Target, bacterial L-threonylcarbamoyladenylate synthase: MSRRLSVTEAGDVLATGLVVALPTDTVYGLAAYWEDSRAVSTIFDLKQRPSDVALPVLVASPDQILETGAAWPEEADRLAKIFWPGALTIATPAPEELARRVGARSTVGWRQPANRATLDLLARSGPLAVTSANRHGEAPARSAEEVLEIFAGTSLAGVLDGGRCGGQVSTVIELVGAEWRVRRVGGVPPELIEEILGPPLDETPAR

Starting nanobody, numbered sequentially along the chain: DVQLVESGGGLVQPGGSLRLSCAASESLFGNNVMAWYRQGPGEQRELVAVIMNGDLLWYADSVKGRFTISRDNAKNMVYLLMSNLRPEDTAVYYCNRLGEEPWGQGTQVTVSS

Co-folded model of the target and the binder:
Amino acid sequence: MSRRLSVTEAGDVLATGLVVALPTDTVYGLAAYWEDSRAVSTIFDLKQRPSDVALPVLVASPDQILETGAAWPEEADRLAKIFWPGALTIATPAPEELARRVGARSTVGWRQPANRATLDLLARSGPLAVTSANRHGEAPARSAEEVLEIFAGTSLAGVLDGGRCGGQVSTVIELVGAEWRVRRVGGVPPELIEEILGPPLDETPAR
Amino acid sequence: DVQLVESGGGLVQPGGSLRLSCAASESLFGNNVMAWYRQGPGEQRELVAVIMNGDLLWYADSVKGRFTISRDNAKNMVYLLMSNLRPEDTAVYYCNRLGEEPWGQGTQVTVSS
Repeated sequence: MSRRLSVTEAGDVLATGLVVALPTDTVYGLAAYWEDSRAVSTIFDLKQRPSDVALPVLVASPDQILETGAAWPEEADRLAKIFWPGALTIATPAPEELARRVGARSTVGWRQPANRATLDLLARSGPLAVTSANRHGEAPARSAEEVLEIFAGTSLAGVLDGGRCGGQVSTVIELVGAEWRVRRVGGVPPELIEEILGPPLDETPAR
Repeated sequence: DVQLVESGGGLVQPGGSLRLSCAASESLFGNNVMAWYRQGPGEQRELVAVIMNGDLLWYADSVKGRFTISRDNAKNMVYLLMSNLRPEDTAVYYCNRLGEEPWGQGTQVTVSS
């Protein structure tokens, strides 16, 4: 049932509306084709969490974001040219219907992950809704073996094995036009983003 | 596959200078943001200097004006020129891509009279 998949096999499984696990530069994630609302719903069932938590969307490149109709201002493109692939999630306004499919209200978080296997998959599949591979309240999986153990006997179709993950979680910013704010501090210090875009809006996260 | 090798550390008197070197691999997915971190005894690793695309630079307040990060893209080298060194600069220095694992072994800098 749950097994290791090649990039080609993972793409085929995703195309049938099933969920696969995949590596990133941070932790393993549960992935679904983001336009498939039933597949995205399965991610929430696997995690045993309410579906009101927004899922970020992983992309192979910014071109995939542009194809969705989401806003991709010059400021987002400047950040991506510097920090992607890598641990920065950039949330931008997206069409309301697509935002709702991943549990978001108005902005969707985008990231190009620094993992070769996952980038190869994203190039085949297009954007994927992805969240950490863990059950509610538990530590995320850092290897394919841990994924298979945690999700044994579930509807998870398989895992793309890209080795062990161990980087810092992504920094998350929200970028609307030229204005930005920090939602989470992770692998990219906000001070570096400030050097590029100028200071964020006054709503700085608490220390 | 760690492909970051730090060198150039040593013992130096207060007020002295050292130049650290880092050999970095081009296989890091084309992202060319490179950073220097340091870790003193019993301390957490801290970010010291960053060089970004277009040679945009960032420095921690504690080293601004005394340290200079630079790179030679033809050689895949990143450098940290440290001047006016103080005992507080004593640490193992690491180069890295914004805290990504694995870390190299680092190079020890000791500032002592």

All structures and all effects on binding were computed rather than measured.

## Mutant 1

The binder received N to S at position 31, V to L at position 33 and W to Y at position 58. N31 had grazed target W84 and P85, V33 had rested against I82 and F83, and W58 against L192. By the model, this mutant was far less likely to bind. No reliable pose emerged to show which substitution was responsible.

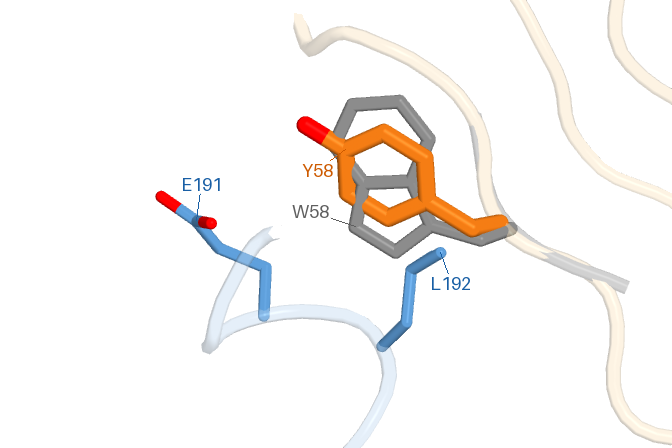
W to Y at position 58, overlaid on the earlier pose near target E191 and L192, with the old side chain gray, the new orange and target residues blue. Here and below, any dashes link polar atoms that lie close in one sampled model; the discussion ignores those that don't recur across predictions.

## Mutant 2

The starting design took V to I at position 50 and L to F at position 56, which had contacted target L192 and I82, respectively. Predicted binding became far less likely. The binder could not be placed confidently; either larger side chain may have crowded the target's helices.

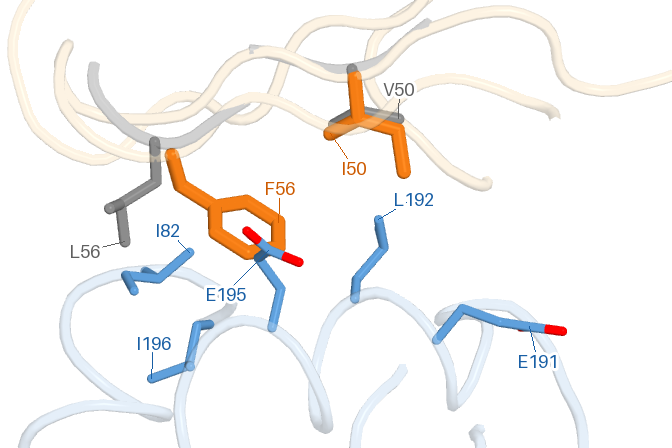
V to I at position 50 and L to F at position 56, overlaid on the earlier pose near target I82 and L192.

## Mutant 3

N to Y at position 31 was paired with W to Y at position 58. Binder N31 had brushed target W84 and P85, and W58 had lain against L192. The model rated this mutant more likely to bind, and it became the current lead. Y31 found no steady partner, Y58 reached target E191 as well as L192, and binder N32 gained contact with I82 and a hydrogen bond to the K81 backbone. Either substitution could have supplied the benefit.

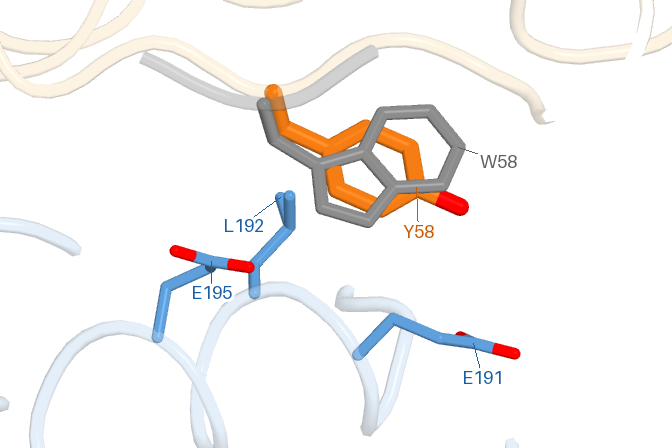
W to Y at position 58, with target E191, L192 and E195.

## Mutant 4

M to L at position 52 replaced a side chain nestled among target I82, F83 and L192. The mutant was computed to be far less likely to bind than the current lead. It had no dependable pose. Flexible methionine probably fitted this hydrophobic patch in a way branched leucine could not.

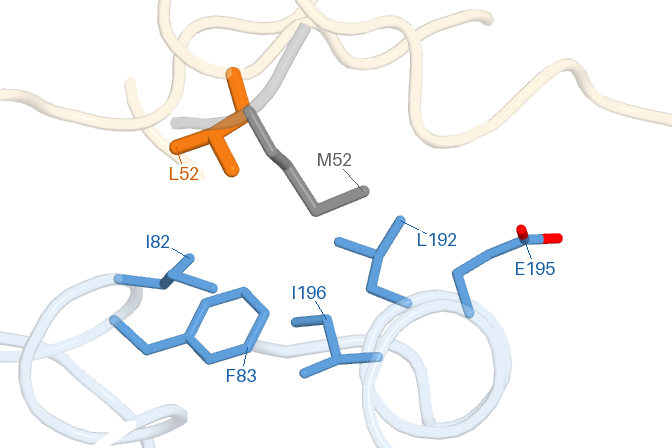
M to L at position 52, with target I82, F83 and L192.

## Mutant 5

N to H at position 53 and L to F at position 57 altered residues that had skimmed target I82 and E195, respectively. Binding was far less likely by the model. No credible pose was found, and such light contacts did not explain the loss.

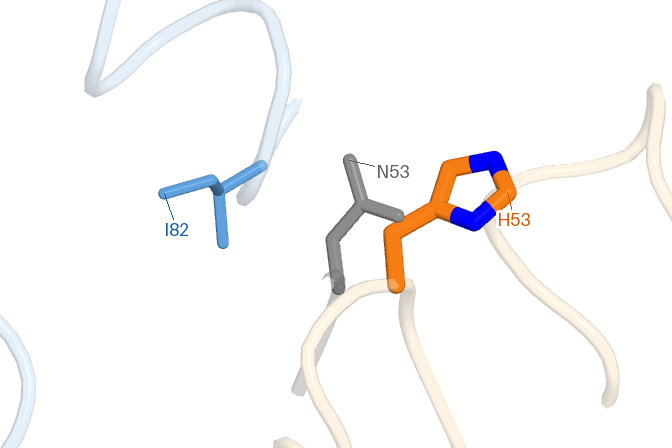
N to H at position 53, beside target I82.

## Mutant 6

This mutant combined Y to S at position 31, Y to W at position 58 and G to E at position 99. Binder Y31 had lacked a steady contact, Y58 had touched target E191 and L192, and G99 had grazed Q168. Predicted to be more likely to bind, it became the current lead.

S31 settled against target F83 and formed a backbone-to-backbone hydrogen bond with P85, W58 kept both contacts, and E99 packed against Q168. Binder F29 engaged target A114, N115 and R116, while binder N32 lost its contacts and R97 its hydrogen bond to P85. Small serine may have let CDR1, the first binding loop, sit closer, though its effect was not isolated.

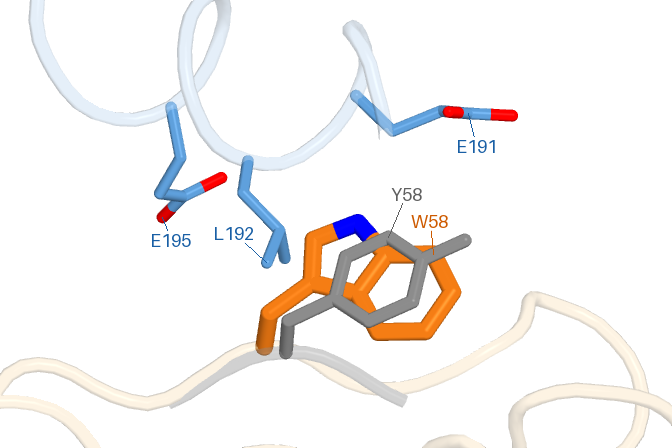
Y to W at position 58, with target E191, L192 and E195.

## Mutant 7

The substitutions were L to H at position 57, L to T at position 98 and E to Y at position 99. Binder L57 had brushed target E195, L98 had sat among F83, V188, P189 and L192, and E99 had met Q168. The model judged binding far less likely and gave no reliable pose. Small, polar threonine in that hydrophobic cluster was one plausible cause.

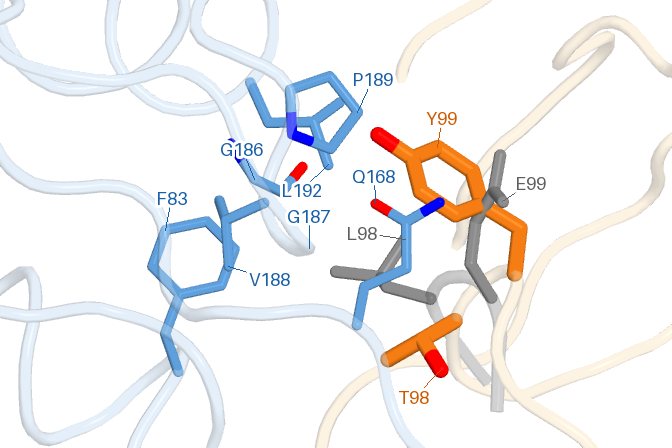
L to T at position 98 and E to Y at position 99, overlaid on the earlier pose near target F83, Q168 and V188.

## Mutant 8

G to Q at position 30, L to F at position 56 and E to Q at position 101 came together. Binder G30 had lightly touched target P85 and A114, L56 had grazed I82 and I196, and E101 had rested on G166. This mutant was far less likely to bind in the prediction. Without a trustworthy pose, the cause stayed unresolved.

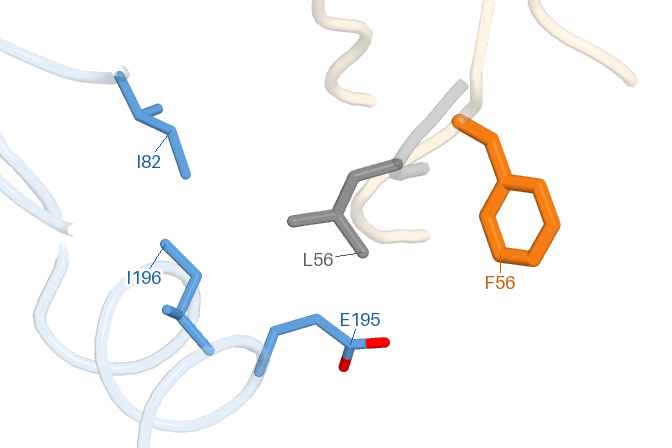
L to F at position 56, overlaid on the earlier pose near target I82, E195 and I196.

## Mutant 9

S to G at position 31 changed the residue that touched target F83 and hydrogen-bonded to P85. By the model, binding became less likely. G31 held no steady contact, and binder L47 and W58 lost target P189 and E191, respectively. Glycine can form the same backbone bond, so the serine side chain probably helped hold the loop in position.

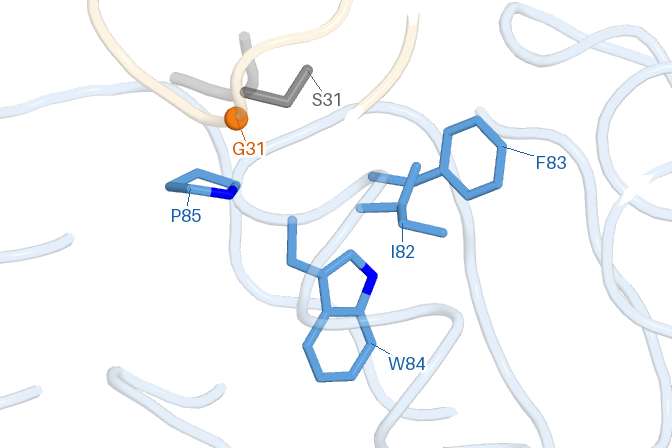
S to G at position 31, with target F83, W84 and P85.

## Mutant 10

G to P at position 30 accompanied N to K at position 32. Binder G30 had skimmed target P85 and A114, while N32 had no steady partner. The computed result was a mutant far less likely to bind. The pose shifted, leaving P30 without steady contact and K32 just reaching target K81 and I82. Binder S31 lost F83 and P85, and N53 its hydrogen bond to K81. Rigid proline or long, charged lysine may have displaced CDR1.

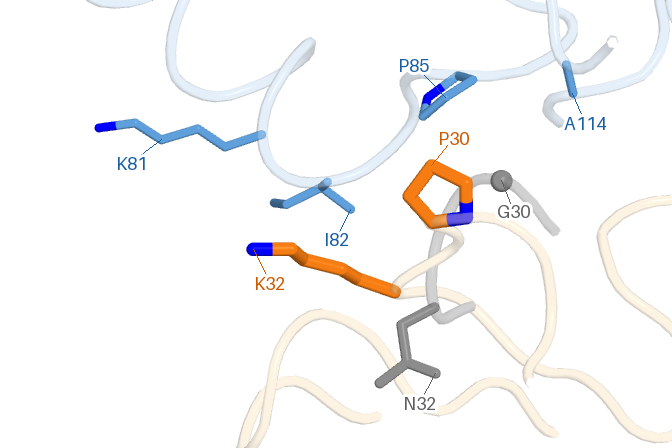
G to P at position 30 and N to K at position 32, with target K81, I82, P85 and A114.

## Mutant 11

N to S at position 53 replaced a residue hydrogen-bonded to the backbone of target K81. The model found the mutant more likely to bind, making it the current lead. S53 only grazed target I82, and binder L47 lost contact with P189, so the contacts did not explain the gain.

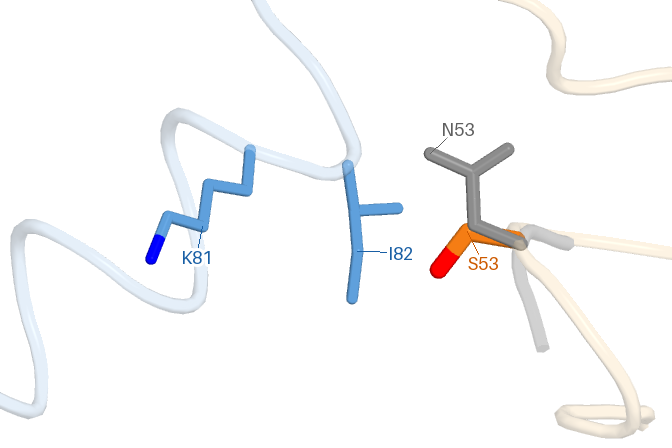
N to S at position 53, with target K81 and I82.

## Mutant 12

L to G at position 98 removed the side chain lying among target F83, V188, P189 and L192. Modelled binding was far less likely, with no dependable pose. Glycine presumably left that hydrophobic hollow empty and loosened the CDR3 loop.

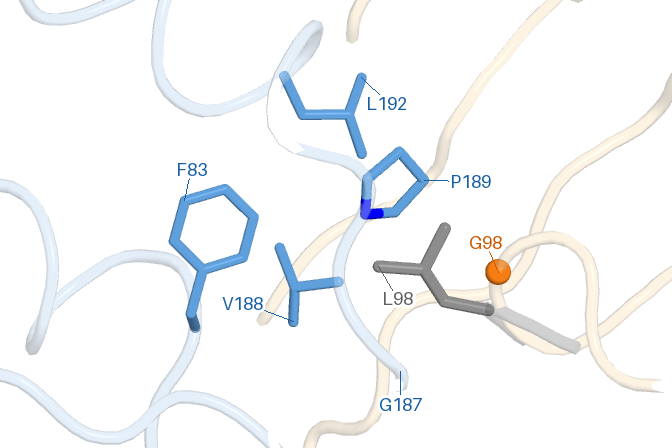
L to G at position 98, with target F83, V188, P189 and L192.

## Mutant 13

V to Y at position 33 changed a residue seated against target I82 and F83. The prediction made this mutant far less likely to bind. No convincing pose emerged; the aromatic ring was probably too large for the space.

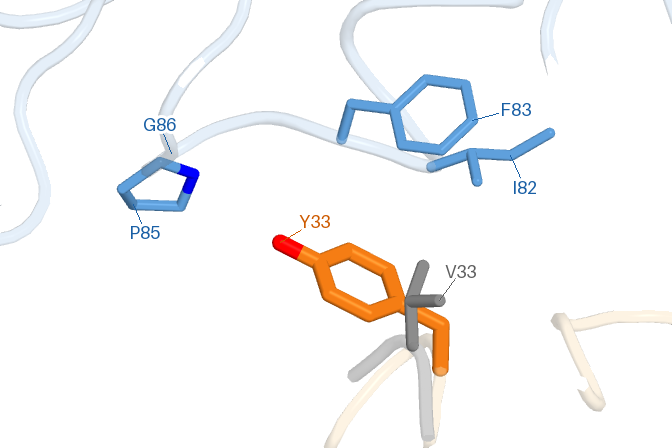
V to Y at position 33, with target I82, F83 and P85.

## Mutant 14

The current lead took G to P at position 30, V to A at position 33 and L to F at position 56. G30 had brushed target P85 and A114, V33 had contacted I82 and F83, and L56 had touched I196. Binding was computed to be far less likely.

P30 met target A114, N115 and L119, and F56 spread over I82, L192, E195 and I196. However, A33 made no steady contact, binder S31 lost F83 and P85, and F29 lost N115. The added packing apparently could not replace the grip around target F83.

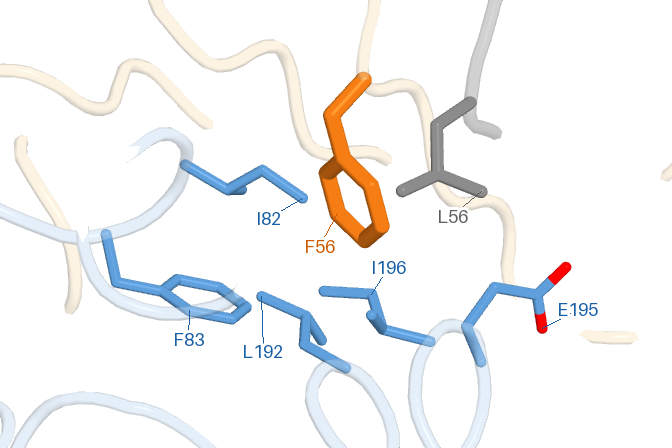
L to F at position 56, with target I82, L192, E195 and I196.

## Mutant 15

G to E at position 54 was joined by L to F at position 57. Binder G54 had lacked steady contact, and L57 had grazed target E195. The mutant was more likely to bind by the model and became the current lead. E54 likewise had no steady partner and F57 still only grazed E195, leaving the improvement unexplained.

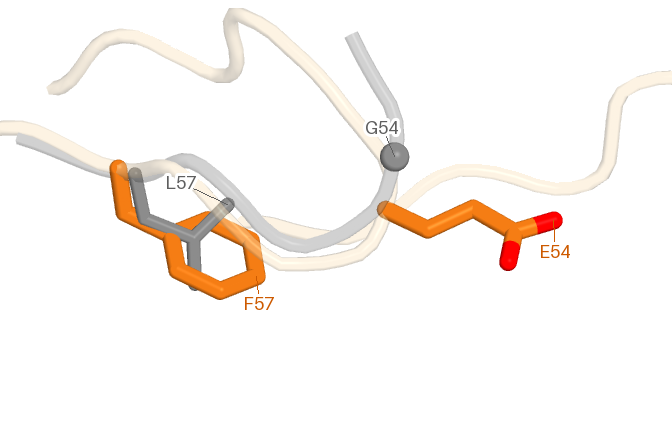
G to E at position 54 and L to F at position 57, with no target residue close enough to draw.

## Mutant 16

M to Q at position 52 came with L to Y at position 98. Binder M52 had touched target I82, F83, L192 and E195, and L98 had touched F83, V188, P189 and L192. The model rated binding far less likely.

In a shifted pose, Q52 kept target I82 and F83 and hydrogen-bonded to the I82 backbone. Y98 lay against target G187, V188 and P189, with hydrogen bonds to Q168 and R207. Both lost L192, as did binder W58, and V33 moved from I82 and F83 to P189 and L192. The new polar bonds seemingly did not compensate for the disturbed hydrophobic fit.

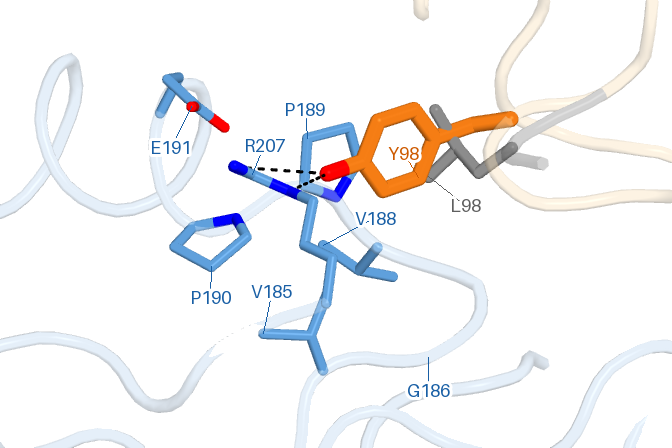
L to Y at position 98, with the old binder overlaid on the new pose near target V188, P189 and R207.

## What the predictions favor

The best design was mutant 15: DVQLVESGGGLVQPGGSLRLSCAASESLFGSNVMAWYRQGPGEQRELVAVIMSEDLFWYADSVKGRFTISRDNAKNMVYLLMSNLRPEDTAVYYCNRLEEEPWGQGTQVTVSS

It differed from the start by S31, S53, E54, F57 and E99, and was predicted to be far more likely to bind, with a confidently modelled interface.

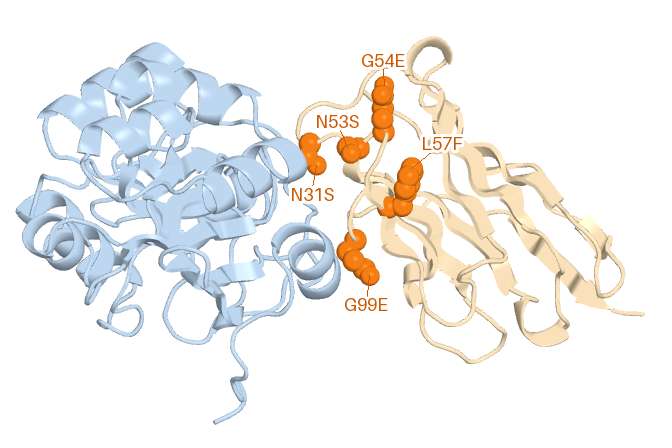
The final complex, with the target pale blue, the binder pale orange and side chains that differ from the start as orange spheres.

The predictions favor closely fitted hydrophobic side chains over target I82, F83 and L192: a compact valine at binder position 33, a flexible methionine at 52 and a leucine at 98, which also reaches V188 and P189. Binder V50, L56 and W58 extend this cover along the target helix bearing L192 and I196.

At the edges, they favor a small serine at 31, its backbone bonded to target P85, and an aromatic F29 against A114, N115, R116 and L119. The binder glutamates E99 and E101 meet target Q168 and G166. Serine is preferred at 53, and E54 with F57 as a pair, for reasons the contacts do not reveal.

They disfavor tyrosine at 33, leucine at 52 and glycine at 31 or 98. Proline at 30, phenylalanine at 56 and more polar residues at 52 or 98 also look risky, though these appeared only alongside other substitutions. Extra contacts were not favored when they cost the binder its fit around target F83.